# Refining a minibinder against a DUF3168 domain-containing protein

The target is a DUF3168 domain-containing protein from Micrococcaceae: MGSRVLFTDLELYLTGRIRQELAAIAAPITQNVFVSNQFPSPARPKAVVVRDDSGPQTSIITKEPSIGITVLAGDDPTQGQQATELANLVFMIVGDCAGPEPGNPVAKVVNATGPFKVTEESGQPRRYMTFELAVVGIPFT

The starting binder has 78 residues: SPKEDENIAQVVMYYLYNVQEDVKSRKTPVSEGDKEAFYAYFEKEVPKYLPAENKDIINRAIALHKRMVPELIDLLQQ

Predicted starting complex, target first:
Amino acid sequence: MGSRVLFTDLELYLTGRIRQELAAIAAPITQNVFVSNQFPSPARPKAVVVRDDSGPQTSIITKEPSIGITVLAGDDPTQGQQATELANLVFMIVGDCAGPEPGNPVAKVVNATGPFKVTEESGQPRRYMTFELAVVGIPFT
Amino acid sequence: SPKEDENIAQVVMYYLYNVQEDVKSRKTPVSEGDKEAFYAYFEKEVPKYLPAENKDIINRAIALHKRMVPELIDLLQQ
């Protein structure tokens, strides 16, 4: 190993990956989806919010962070099916994101849980899911 | 270029993760033949994920992987 390993911005990678993959699906539910590491203000009709909750460095080259993803969709409580549909797509996208392509820090999806319902104060349908990932850094000199 | 170096490193690091997990699963020390297998596998895989026609990029990735594999294995077996 050189001297040091630098871990990259996982929220930036995952939000970009999710945004790109949703656009590629090209379905009504995937149009105009706000994807960010921050909740939208004001509220958006469809949003995906990614949070890197960090985790242990398990080897010189590997961290295992916990990732939380919130999906909000629908204008009122009667539109829960929109949130479920979007959440299931996001679950698939992130659950299958590990790979060797350049720029991808994710080496393995260790665990994936959800999506499950969460009460939102506004009444907007909300789903939550979690992932445990193995991510690799890059050599830093 | 710095972006090119980062892309090479990310592909190499993914396959180093696979070496790490293989080595961690073993009950016996890694042999020299096992190391040769890791190198050969990477050489087969790397042109799938980096510009295959660019010999400089491919050779730099192979060289980086070949340098880092034994270092990683030594650290894992301490």

The binder's first helix lies across a largely nonpolar site formed by the target's S59–T62 loop, proline-rich G99–G103 loop, V136–P139 segment and strand residues A107, K108 and A134. Its third helix reaches target M1, I60 and P139. All structures and effects below come from computational prediction, not measurement.

## Q10→N

Binder Q10, in helix 1, touches target G103 and I138. Following Q10→N, the binder is predicted to bind about as tightly as the starting design, which remains the baseline. The shorter amide leaves I138 but meets target P102 and hydrogen-bonds to the G103 backbone, apparently an even trade.

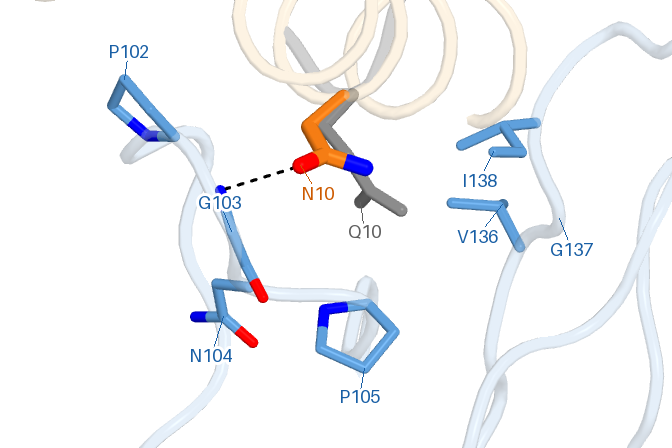
Q10→N near target P102, G103 and I138, with the old side chain gray, the new one orange and target residues blue. In every panel, a dashed line is a polar contact in that particular model; the description keeps to bonds found in a majority of the models.

## A9→Y, V11→L and Y14→D

In helix 1, A9 touches target I138, V11 touches P102, and Y14 lies against G99, P100 and A107. The prediction for this candidate: far worse. No reliable bound structure emerges. Replacing an aromatic ring with a charge on a nonpolar patch may be costly, but no substitution is isolated.

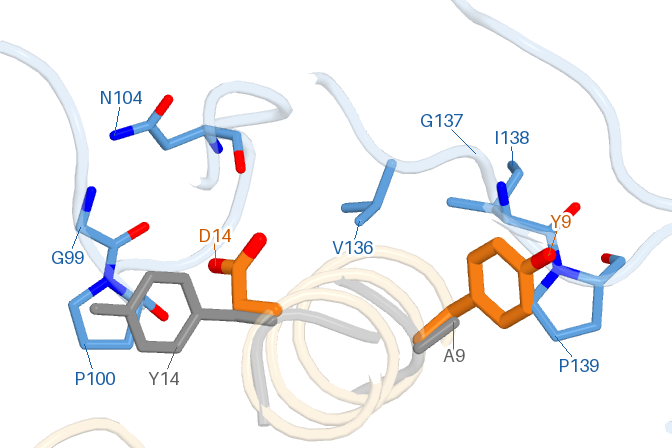
A9→Y and Y14→D overlaid on the baseline pose, near target G99, P100 and I138.

## A9→G

This substitution removes the binder methyl group that rests on target I138. Its predicted effect is a tighter hold. G9 only grazes target P139, while binder M13 gains target V5, so the helix may settle closer. This candidate becomes the baseline.

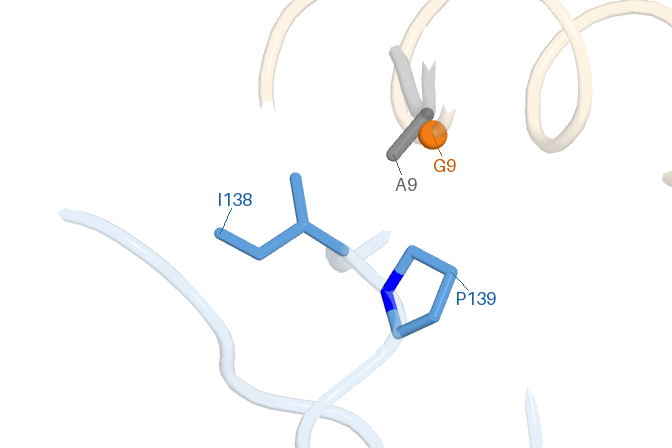
A9→G beside target I138 and P139.

## M68→I

Binder M68, in helix 3, touches target M1. The M68→I form is predicted to grip less tightly and is dropped. Isoleucine still touches M1, so the contacts do not explain the loss.

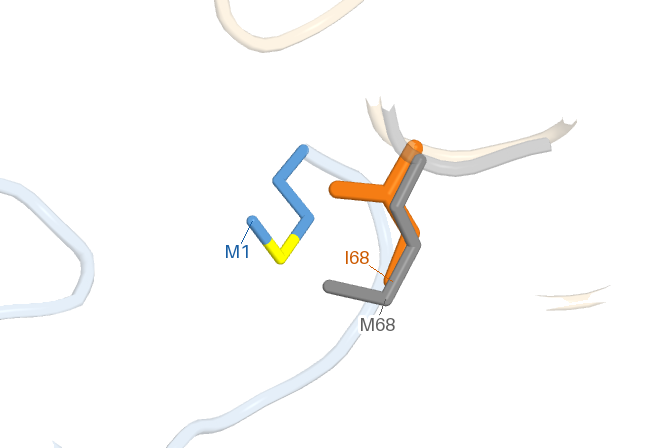
M68→I beside target M1.

## L75→D

Binder L75, in helix 3, rests against target I60. In the modelled complex, L75→D is roughly affinity-neutral, and the baseline stands. Aspartate keeps the I60 contact. New hydrogen bonds from binder R67 and E71 to target S3 may offset packing lost at target I61 and M1.

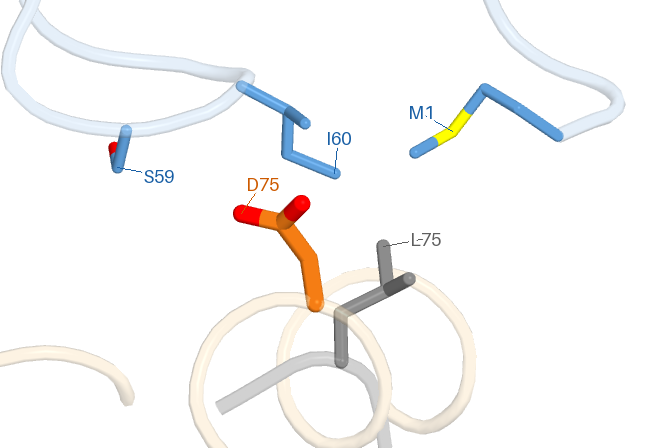
L75→D near target M1, S59 and I60.

## Q10→H

In the baseline, binder Q10 hydrogen-bonds to the target G103 backbone and touches I138. Given Q10→H, binding is expected to be essentially unaltered, so glutamine stays. The ring loses the hydrogen bond but adds target N104 and P105, perhaps in compensation.

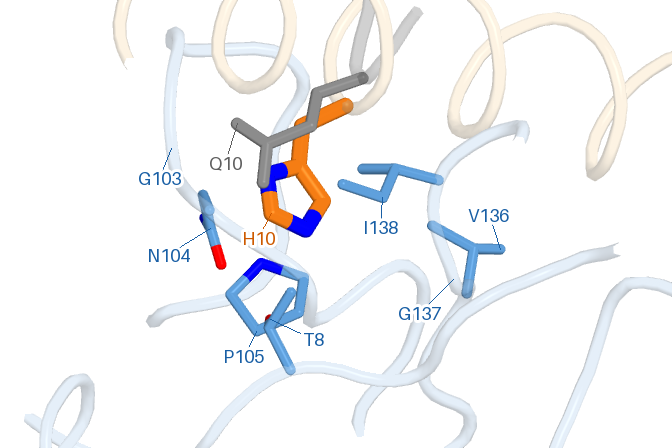
Q10→H near target G103, N104, P105 and I138.

## Q10→T

Threonine now replaces the same glutamine between target G103 and I138. Following Q10→T, the binder is predicted to bind far more tightly and becomes the baseline.

T10 keeps the G103 hydrogen bond and touches target N104. Binder N7 also bonds to G103, while binder L50 and L64 reach target P102 and P139. Asparagine is also short and histidine also reaches N104, so threonine's compact, branched shape is probably what seats the helix against this loop.

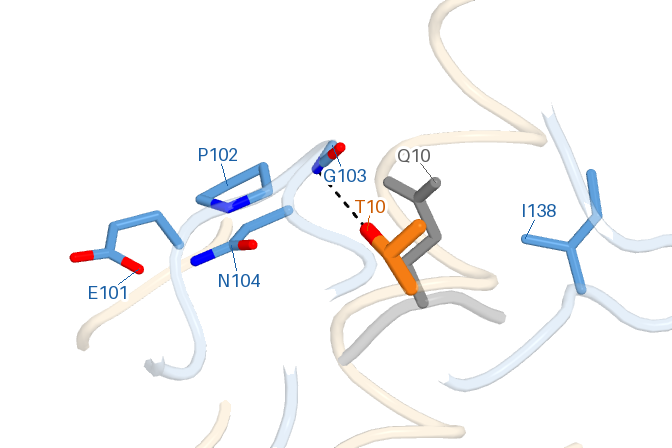
Q10→T near target P102, G103 and N104.

## Y17→V

Binder Y17, in helix 1, spans target T62, A107, K108, A134 and V136. The computed verdict on Y17→V: worse. Valine reaches only target I61, and binder Q20 loses its hydrogen bond to T62. This broad patch seems to need the ring's reach, and Y17 stays.

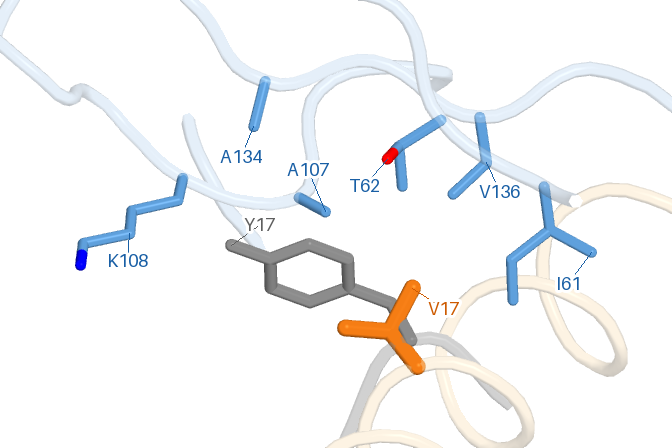
Y17→V among target I61, T62, A107, K108, A134 and V136.

## N7→E, Y15→F and Q20→F

Along helix 1, N7 touches target P102 and bonds to G103, Y15 touches P100, and Q20 bonds to S59 and T62 beside I61. The predicted effect of these substitutions is a far looser hold. The proline contacts survive, but the hydrogen bonds from positions 7 and 20 vanish. That loss may contribute, although the effects cannot be separated.

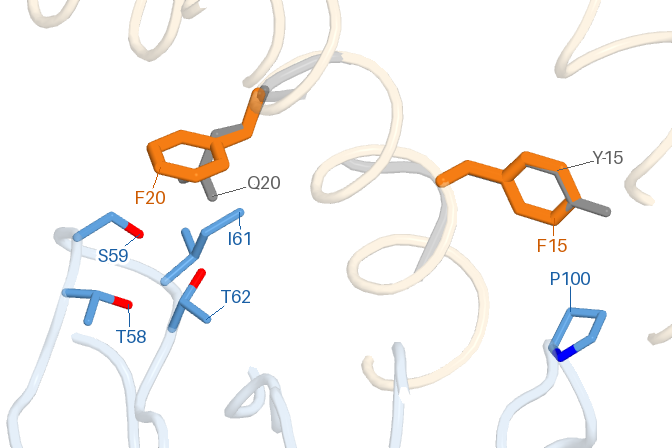
Q20→F and Y15→F near target S59, T62 and P100.

## L75→D with T10 present

In the current baseline, binder L75 touches target M1 and I60. The L75→D form is predicted to grip about as tightly and is not adopted. Aspartate retains only I60, and binder N7 loses its G103 bond. New contacts from binder M68 and E71 to target S3 may compensate.

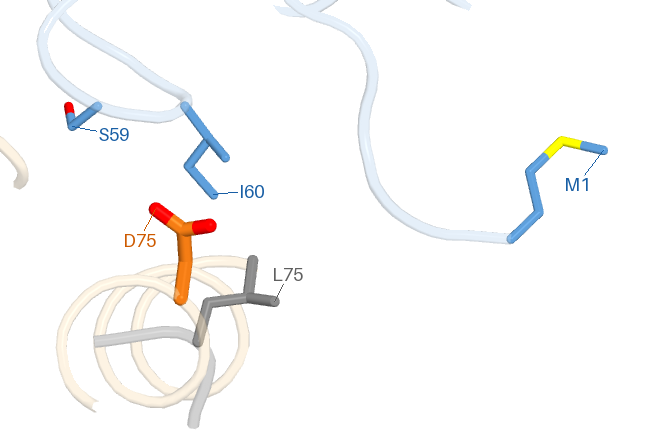
L75→D beside target M1, S59 and I60.

## I73→V

Binder I73, in helix 3, makes no consistent target contact. I73→V is computed to be roughly affinity-neutral, leaving the baseline unchanged. Valine also stays off the target, which probably explains the tolerance.

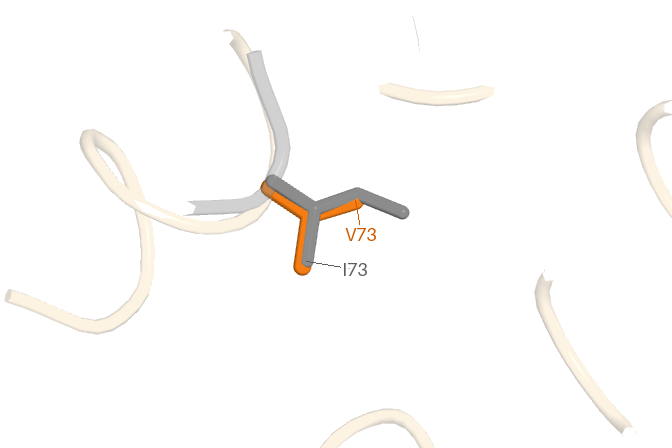
I73→V, with no target residue close enough to draw.

## K24→R

Binder K24, in helix 1, has no regular partner on the target. Given K24→R, expected binding is about the same, and lysine stays. Arginine hydrogen-bonds to the target T58 backbone, but competition with water may cancel the benefit.

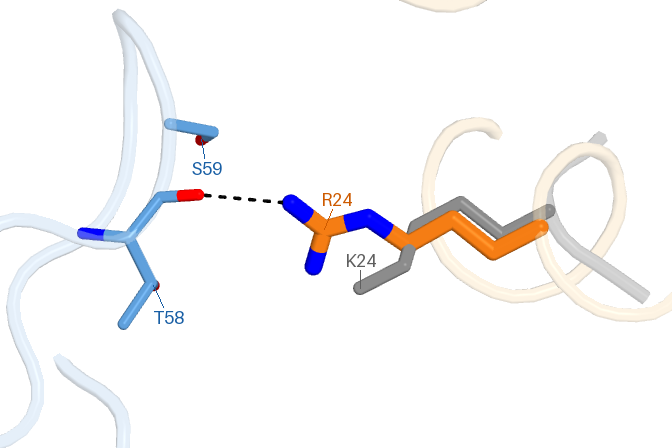
K24→R near target T58 and S59.

## T10→Q, V11→W and E71→Q

Binder T10 engages target G103 and N104, V11 touches P102, and E71, in helix 3, touches M1. Following these substitutions, the binder is predicted to bind far less tightly.

Q10 turns toward target T8, P105 and I138, W11 covers P100–P102, and Q71 only brushes M1. Despite new hydrogen bonds to T8 and P100, those to G103 disappear, as does binder L50's contact with P102. Undoing Q10→T probably contributes.

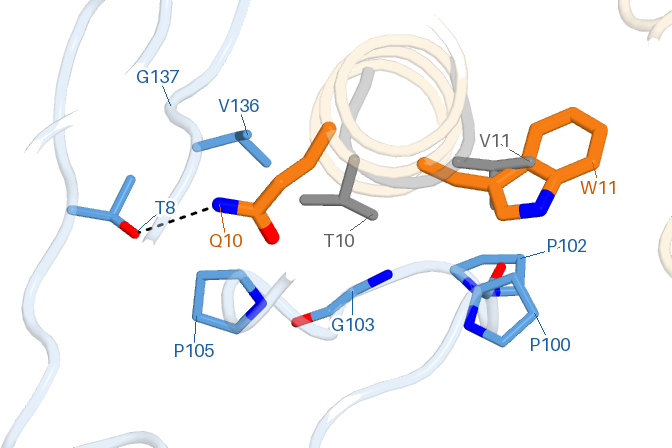
T10→Q and V11→W near target T8, P100, P102 and G103.

## T10→N, M13→A and L72→M

Binder T10 bonds to target G103, M13 nestles among V5, I61, V136, G137 and P139, and L72 grazes M1 and I61. The prediction for this candidate: far worse. N10 keeps the bond and M72 meets I61, but A13 retains only V136. Emptying that hydrophobic space and losing threonine's shape could both matter.

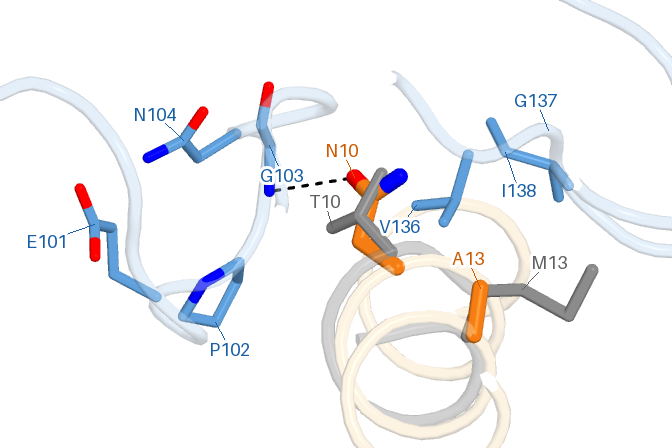
M13→A and T10→N near target G103, N104, V136 and G137.

## E6→D

Binder E6, in helix 1, lightly contacts target G103 and I138. Shortening it to aspartate loosens the predicted hold, so E6 stays. D6 rests on I138, while binder N7, T10 and L50 lose contacts with target P102–N104. The shorter side chain may shift the helix off that loop.

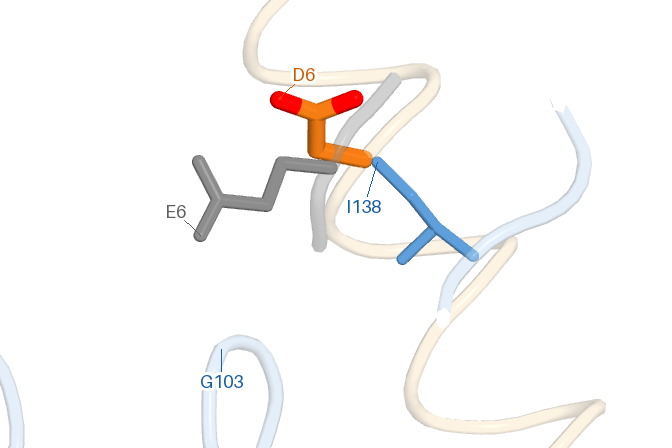
E6→D beside target G103 and I138.

## M13→Y, K24→R and L75→D

Binder M13 sits between target V5, I61 and the V136–P139 segment, K24 lacks a stable partner, and L75 touches M1 and I60. The combined form is predicted to grip more tightly and becomes the baseline.

Y13 exchanges target V5 for I138, R24 bonds to the T58 backbone, and D75 keeps I60. Binder L16 gains target I61, and helix 3 shifts its contacts from M1 to S3. Since K24→R and L75→D are each neutral alone, fuller packing by tyrosine is a plausible explanation, but M13→Y is not tested separately.

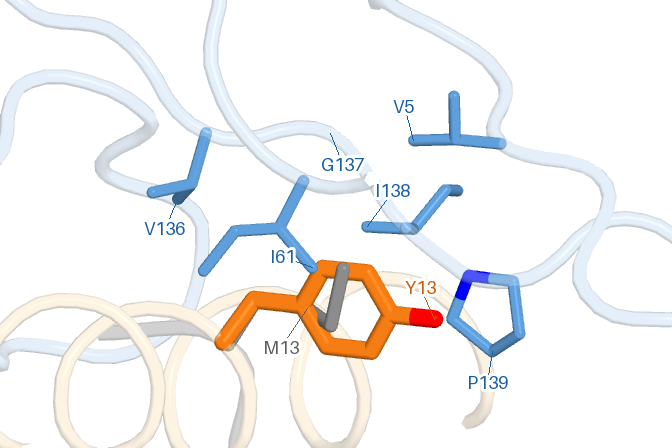
M13→Y among target V5, I61 and V136–P139.

## T10→W, R24→L and R67→L

Binder T10 and R24 bond to the backbones of target G103 and T58, while R67, in helix 3, has no consistent contact. Together, these substitutions sharply reduce predicted affinity. The binder cannot be placed reliably. Tryptophan may be too bulky for the G103 loop, but its share is unknown.

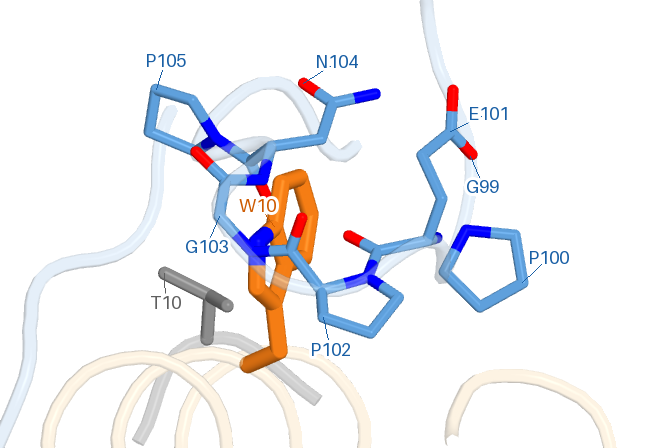
T10→W overlaid on the baseline pose, near target G99–P105.

## The resulting design

The best design carries A9→G, Q10→T, M13→Y, K24→R and L75→D. It is predicted to bind far better than the start, with a confidently modelled interface.

Its sequence is: SPKEDENIGTVVYYYLYNVQEDVRSRKTPVSEGDKEAFYAYFEKEVPKYLPAENKDIINRAIALHKRMVPELIDDLQQ

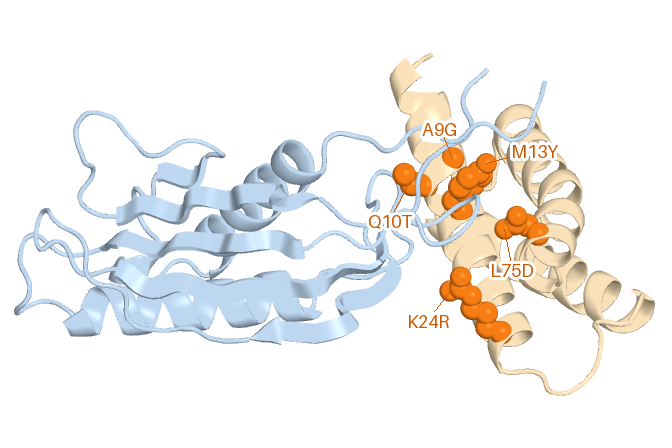
The final complex, with the target pale blue, the binder pale orange and side chains that differ from the start as orange spheres.

## What this target wants from a binder

The predictions favor an interface carried by helix 1. Glycine suits position 9, and threonine at 10, bonded to the target G103 backbone, gives the largest single gain. Large side chains cover the nonpolar surface: binder Y13 against target I61 and V136–P139, Y14 and Y15 against P100, and Y17 across the strands. Binder N7 and Q20 supply flanking hydrogen bonds. In helix 3, methionine is favored over isoleucine at 68, while 73 tolerates valine and 75 tolerates aspartate.

The predictions disfavor valine at 17 and aspartate at 6. Less certainly, because they appear only in combinations, they also argue against tryptophan at 10 or 11, alanine at 13, aspartate at 14, and replacing the amides at 7 and 20.